User: The target is an autophagy-related protein from Pentapetalae.

Target sequence: MAKTSFKLQHPLERRQAEASRIREKYPDRIPVIVEKAERSDIPDIDKKKYLVPADLTVGQFVYVVRKRIKLSAEKAIFVFINNTLPPTAALMSAIYEENKDQDGFLYMTYSGENTFGSH

Starting antibody Fv, numbered sequentially along each chain: VH: QITLKESGPTLVKPTQTLTLTCTFSGFSLSTVMITGSWIRQPPGKALEWLASINDEGMKSYNPSLKSRLTVTKDTSKNQVVLTMTNMDPVDTATYYCARQDTIHLDYWGQGTLVTVSS VL: DIQMTQSPSSLSTSVGDRVTITCRASQDWVDVFAWYQQKPGKAPKLLIYDDTKLQSGVASRFSGSGSGTDFTFTISSLQPEDVATYFCQQFDNLILTFGQGTKLEIK

Predicted starting complex, target first:
């Protein structure tokens, strides 16, 4: 059975309410949704929702994602935001302000391939 | 077969800098996704994580103590080193090193009690 | 700052009893939970990781469960050698946070 995306599982109003609640309660944290790129053969992630410290770098968070999916050492992971590979040295807070969705979440997609949507 | 051993001073005066070394045996600190971590426990109190350094050399620190902590790694000696500045009597604790496999601490050293007293 | 509230802080019960210890995280979307056993004068020992997985060599009477912010550790039938302090642990991205501990004794 194929897993459905976070946006398909949750109505916009509910997503907006949760992101607003989280930002209000945890102003120093970034609400991030991490999902696998469609048709990538990289392992699935079992937890999609992350509350990320604003001062964490993209590179540090990619390492967190890599640990969560337990990717074998020889395999690459690429993390995309709005179809673009973000700089690894950028702060997650800066990425969030530039790229947050209308619902208030930041969406990140991971793949085993360097080009988004490639199969 | 996997062992960790803490070494360093057991008595430190207030304001001095503590340096502890953890020596790892039975595996390499270069192993992918393996992290060396430092945890302390004041007598009769909870465990408190201090610092970690991963296989790629990425460091992470307890935010409340970050300004006092430095963690480094020497992979050729299979060692992780913790430095903690400006020691105070409230820092009296047993200091453990531990191996973090991904996200959990699967092997621990025996610990070393560090007393901070004039 | 994530806080882990562990309850009860101490527990005294009989051999053969079912023991339940809970941890509550102050932050939603807790990433991973682990449970440790610590006997007096000894280093902690990992029992449960990744919420429910039993570490190699750990007795099957130990188990973990939970979701959201509420997590439970269970000893199905208490044995004399289980007298210890038990700690929960969360992994928050790159930061580790421990509960304050539950001291378990036999009546």
């Amino acid at each position: 059975m194929a897993k459905t995306s976070f946006k398909l599982q949750h109505p916009l109003e509910r997503r907006q309410a949760e992101a607003s609640r989280i930002r209000e309660k945890y102003p120093d944290r970034i609400p991030v949704i991490v999902e696998k790129a469609e048709r990538s053969d990289i392992p699935d992630i079992d937890k999609k929702k992350y509350l990320v410290p604003a001062d964490l770098t993209v590179g540090q968070f990619v390492y967190v994602v890599r640990k969560r999916i337990k990717l074998s050492a020889e395999k690459a992971i690429f993390v995309f935001i709005n179809n673009t590979l973000p700089p690894t040295a950028a702060l997650m807070s800066a990425i969030y302000e530039e790229n947050k969705d209308q619902d208030g979440f930041l969406y990140m997609t991971y793949s085993g391939e360097n080009t988004f949507g490639s199969h | 077969q996997i062992t960790l051993k803490e070494s360093g001073p057991t008595l430190v005066k207030p304001t001095q800098t503590l340096t502890l070394t953890c020596t790892f045996s039975g595996f390499s600190l270069s192993t992918v996704m393996i992290t060396g971590s430092w945890i302390r426990q004041p007598p009769g109190k909870a465990l408190e994580w201090l610092a970690s350094i991963n296989d790629e050399g990425m460091k992470s620190y307890n935010p409340s103590l970050k300004s006092r902590l430095t963690v480094t790694k020497d992979t050729s000696k299979n060692q992780v080193v913790l430095t903690m500045t400006n020691m105070d009597p409230v820092d009296t604790a047993t200091y453990y090193c531990a191996r973090q496999d991904t996200i959990h601490l699967d092997y621990w050293g025996q610990g070393t009690l560090v007393t901070v007293s004039s | 700052d994530i806080q882990m509230t562990q309850s009860p802080s101490s527990l005294s019960t009989s051999v053969g009893d079912r023991v339940t210890i809970t941890c509550r995280a102050s932050q939603d979307w807790v990433d991973v939970f682990a449970w440790y056993q610590q006997k007096p004068g000894k280093a902690p020992k990992l029992l449960i990781y990744d919420d429910t997985k039993l570490q190699s060599g750990v007795a099957s009477r130990f188990s973990g469960s939970g979701s959201g912010t509420d997590f439970t550790f269970t000893i199905s039938s208490l044995q004399p050698e289980d007298v210890a302090t038990y700690f929960c642990q969360q992994f928050d991205n790159l930061i580790l946070t421990f509960g304050q501990g539950t001291k378990l004794e036999i009546k």

Model: All structures and binding outcomes here are computed predictions rather than measurements.

User: Does the antibody bind the target better with VH M58V and VL L94Q?

Model: No, predicted binding is about the same. In the reference, currently the starting design, VH M58 rests against target Q60 and Y63, and VL L94 against target Q60 and V64. The variant sits differently: VH V58 meets target D46, while VL Q94 touches target K47 and hydrogen-bonds to R68. The new contacts may offset the lost ones. Neither substitution is kept.

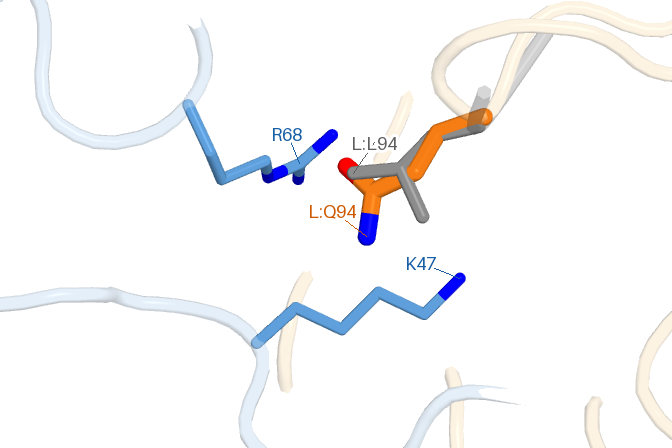
VL L94Q near target K47 and R68, with the old binder overlaid on the new pose, the old side chain gray, the new one orange and target residues blue. Only one of the repeated predictions is pictured each time, with dashes for its possible hydrogen bonds; some don't hold up in repeat predictions, and the text doesn't count them.

User: Do VH D55L and VL N93D confer improved recognition?

Model: No, predicted recognition worsens, so the reference stays. VH D55 hydrogen-bonds to target Y63, and VL N93 to the target L51 backbone while touching V52 and P53. The variant cannot be placed reliably. Leucine's side chain cannot hydrogen-bond and aspartate lacks asparagine's donor group, so either change could be responsible.

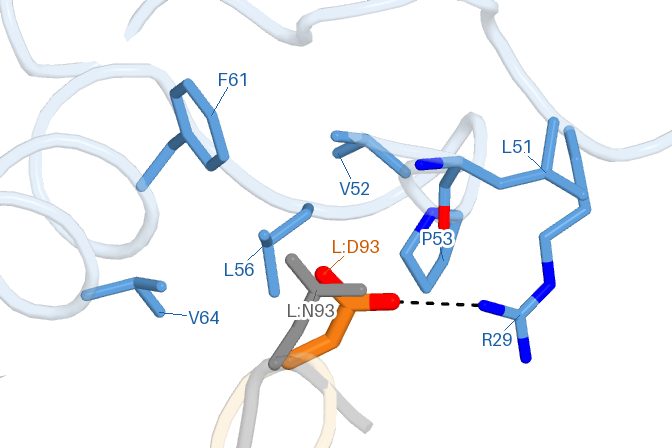
VL N93D with target R29, L51, V52 and P53.

User: Do VL D31I, D51Q and L94F tend to improve or spoil binding?

Model: They are predicted to spoil it and are dropped. VL D31 only grazes target K47 and R68, VL D51 has no consistent partner, and VL L94 lies against target Q60 and V64. Phenylalanine may crowd that patch, but without a dependable pose the cause remains open.

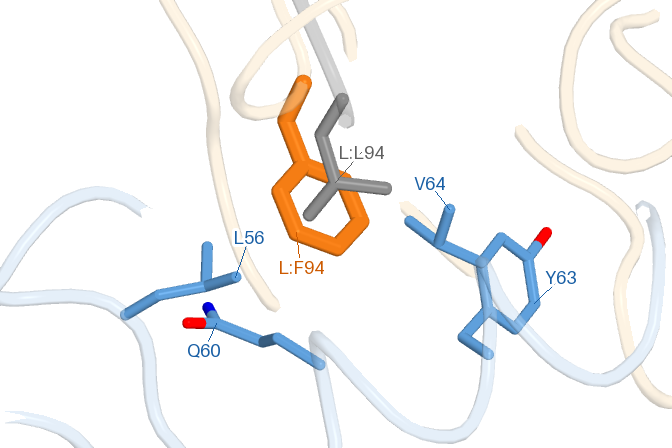
VL L94F with target L56, Q60, Y63 and V64.

User: Does VL D51Y leave affinity intact?

Model: Yes, predicted affinity is intact. The aspartate makes no lasting contact, and the tyrosine, in an altered pose, merely brushes target R29. The ring seems to add little, and the reference is unchanged.

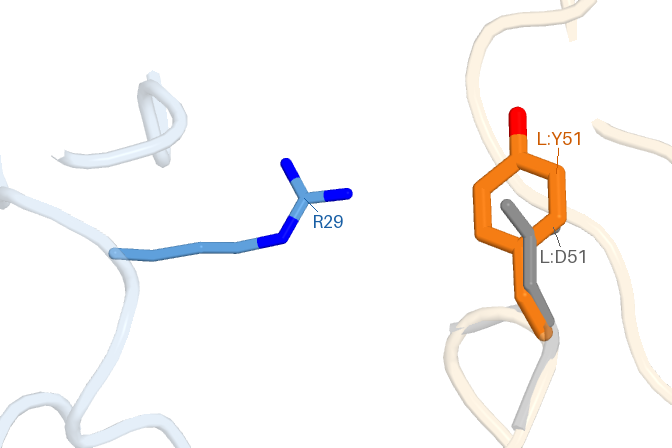
VL D51Y near target R29, with the old binder overlaid on the new pose.

User: Is binding better with VL W29M?

Model: No, it is predicted to be worse. VL W29 hydrogen-bonds to target E18 and nestles among target I22, P31, K49, Y50, L51 and F105. The variant has no reliable pose. Methionine is also hydrophobic, but probably cannot fill this pocket as the broad, rigid indole does. Tryptophan stays.

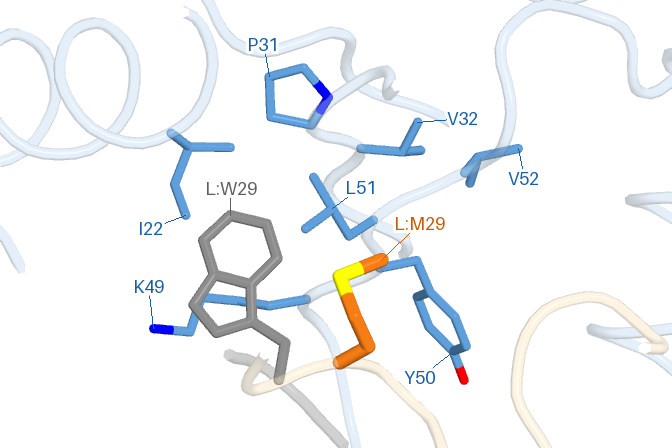
VL W29M overlaid on the earlier pose, with target I22, P31, K49, Y50 and L51.

User: Does VH T102K improve recognition?

Model: Yes, predicted recognition improves greatly, and this variant becomes the reference. VH T102 touches target K67 and bonds to it through the backbone, whereas the lysine hydrogen-bonds to the target I69 backbone. Its longer reach plausibly helps. Elsewhere, VL N93 gains a backbone hydrogen bond to target K67, although VL D50 comes near the similarly charged target D46.

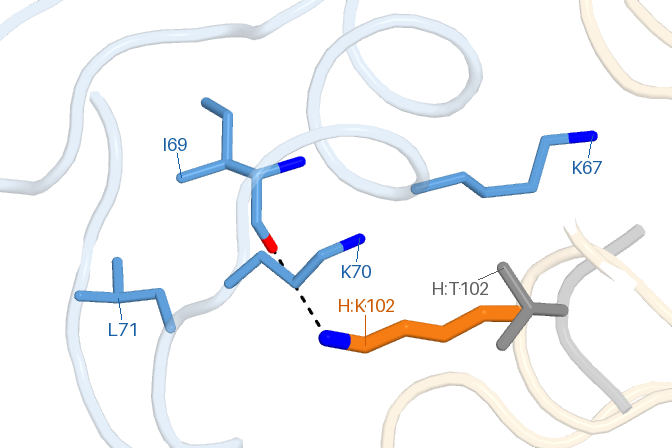
VH T102K with target K67, I69, K70 and L71.

User: Do VH N54L and VL V32E improve or spoil binding?

Model: They spoil predicted binding and are set aside. VH position 54 touches target Y63 either way. VL E32 turns a packing contact with target R68 into a salt bridge, and VL D31 gains one with target K47. However, VH V32 loses target A73, and VH M33 loses target Y63 and R66. The lost packing may outweigh the added charge pairs.

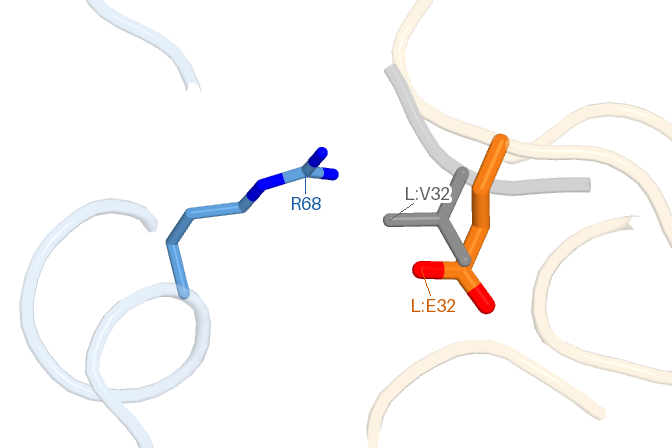
VL V32E with target R68.

User: Is affinity intact with VH M33L, VH I103S and VL D31I?

Model: No, predicted affinity drops sharply, so the reference stands. VH M33 lies against target Y63, R66 and K67, and VH I103 against K67, but neither replacement holds a contact. VL I31 gives up a salt bridge with target R68 and makes a backbone hydrogen bond to target K47. VL V30 gains a backbone bond with target K49, while VH K102 loses its bond to target I69. Lost helix packing is a plausible cause, though no substitution is isolated.

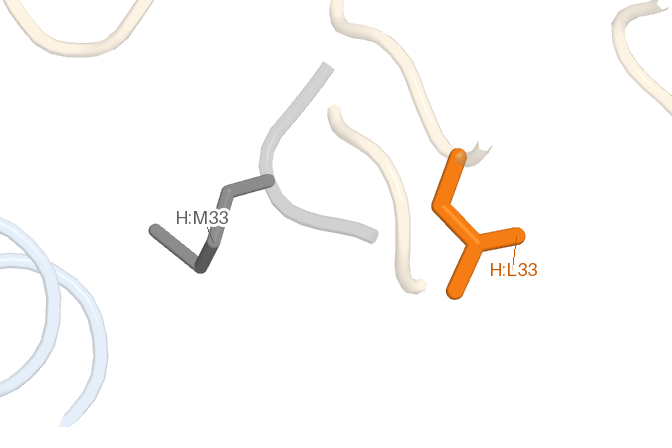
VH M33L, with the old binder overlaid on the new pose.

User: Does the antibody bind better with VH N54F, VL D50Y and VL F91Y?

Model: No, modelled binding is far worse, and none is kept. VL D50 forms salt bridges with target R68 and K70, whereas tyrosine only skims target D46. VH F54 still touches target Y63, and VL Y91, like the phenylalanine, hardly reaches target K67. Losing the salt bridges probably matters, but the bond from VH K102 to target I69 and some VH packing also disappear.

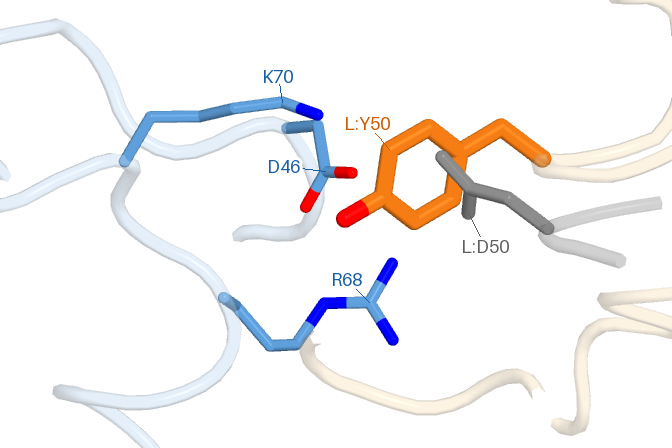
VL D50Y with target D46, R68 and K70.

User: Do VL D50E and L94S confer improved recognition?

Model: No, predicted recognition worsens greatly, and the reference remains. No trustworthy pose emerges, so explanations are tentative. Glutamate keeps the charge but may be too long to pair well with target R68 and K70, while serine offers little of leucine's nonpolar surface to target Q60 and V64.

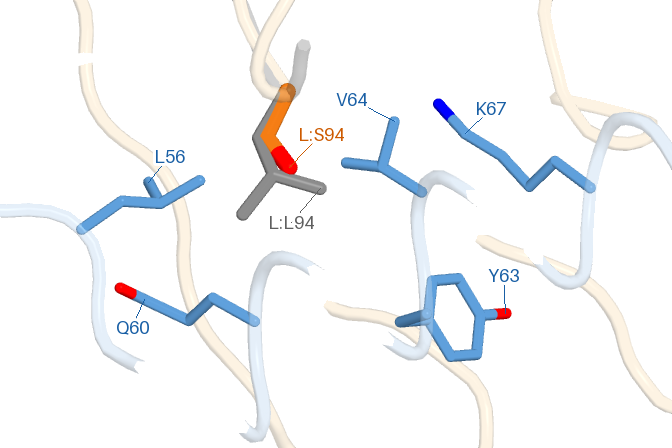
VL L94S overlaid on the earlier pose, with target L56, Q60, Y63, V64 and K67.

User: Do VH N54E and E56Q tend to help or harm binding?

Model: They seem to do neither in the predictions. Both original residues touch target Y63. VH E54 keeps that contact and adds a salt bridge with target K67, and VH Q56 hydrogen-bonds to target Y63. Meanwhile VH M33 loses its packing on both those residues, so gains and losses may cancel. The pair is not carried forward.

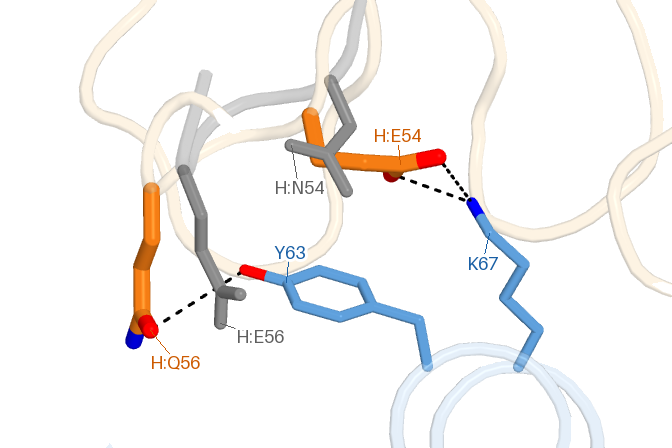
VH N54E and E56Q with target Y63 and K67.

User: Do VH T35A and VL F91D leave affinity unchanged?

Model: No, predicted affinity actually increases, making this variant the reference. VL F91 scarcely meets target K67, but aspartate forms a salt bridge with it. VH position 35 only grazes target Y63 before and after. VL L94 gains contact with Y63, while VH D55 and E56 lose theirs. The new charge pair is a likely contributor, though the substitutions are not tested separately.

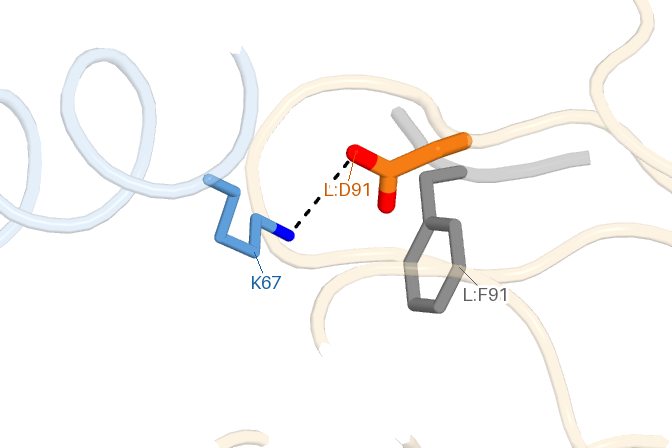
VL F91D with target K67.

User: Is binding better with VL D31I alone?

Model: No, computed binding is about the same, so the reference holds. A salt bridge with target R68 gives way to a faint contact with target K47, and VL W29 loses its hydrogen bond to target E18. Neither lost interaction appears essential here.

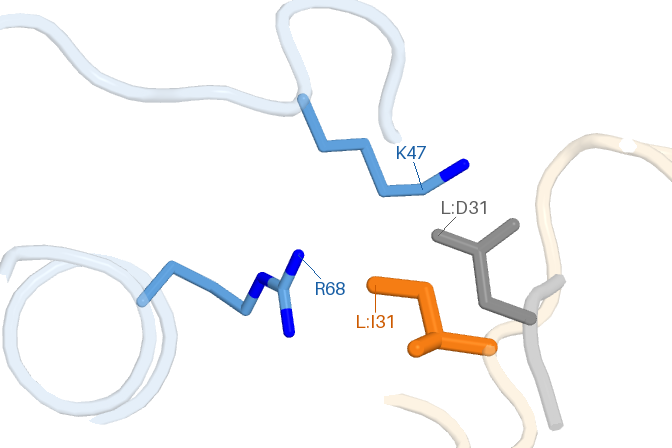
VL D31I with target K47 and R68.

User: Do VH I103S, VL V30G and VL D31I improve recognition?

Model: Yes, predicted recognition improves, and all are kept. VL V30 only brushes target K47, whereas G30 bonds backbone to backbone with target K49. VL I31 trades the salt bridge with target R68 for a backbone hydrogen bond to target K47, and VL V32 gains packing on both. VH S103 largely gives up isoleucine's contact with target K67. Glycine may help the VL loop settle along the target strand, but its contribution is not isolated, and valine makes the same backbone bond in an earlier variant.

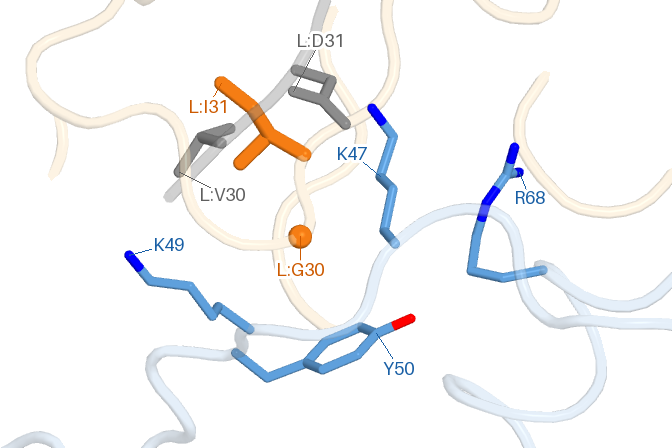
VL D31I and V30G with target K47, K49, Y50 and R68.

User: Which design ranks highest, and what does this target want from a binder?

Model: The best carries VH T35A, T102K and I103S with VL V30G, D31I and F91D. It is predicted to bind far better than the start, with a confidently modelled interface.

Its sequence: VH: QITLKESGPTLVKPTQTLTLTCTFSGFSLSTVMIAGSWIRQPPGKALEWLASINDEGMKSYNPSLKSRLTVTKDTSKNQVVLTMTNMDPVDTATYYCARQDKSHLDYWGQGTLVTVSS VL: DIQMTQSPSSLSTSVGDRVTITCRASQDWGIVFAWYQQKPGKAPKLLIYDDTKLQSGVASRFSGSGSGTDFTFTISSLQPEDVATYFCQQDDNLILTFGQGTKLEIK

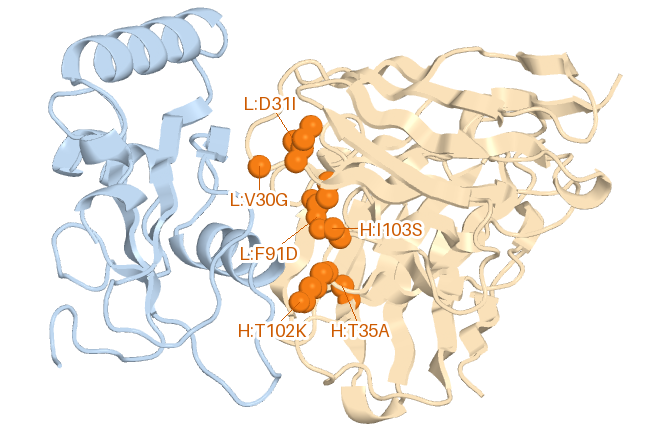
The whole final complex, with the target pale blue, the binder pale orange and side chains that differ from the start as orange spheres.

The predictions favor tryptophan at VL 29 in the pocket around target I22, P31, L51 and F105, followed by a loop whose backbone bonds to target K47 and K49. Along the target helix from Q60 to R68, they favor keeping the nonpolar packing of VH M33, VH M58 and VL L94.

Acidic side chains suit the surrounding basic residues: VL D50, D51, D91 and D92 pair with target R68, K47, K67 and R29, respectively. VL N93 supplies a hydrogen bond to the target L51 backbone. Lysine at VH 102 gives the clearest gain from a single substitution, although in the final model it contacts target K67 rather than I69.

The predictions argue against methionine at VL 29. Less certainly, because those substitutions come in groups, they also disfavor replacing VH M33, VL D50 or VL N93, or putting phenylalanine or serine at VL 94. Variants that add a salt bridge while losing VH M33's helix packing show no predicted gain.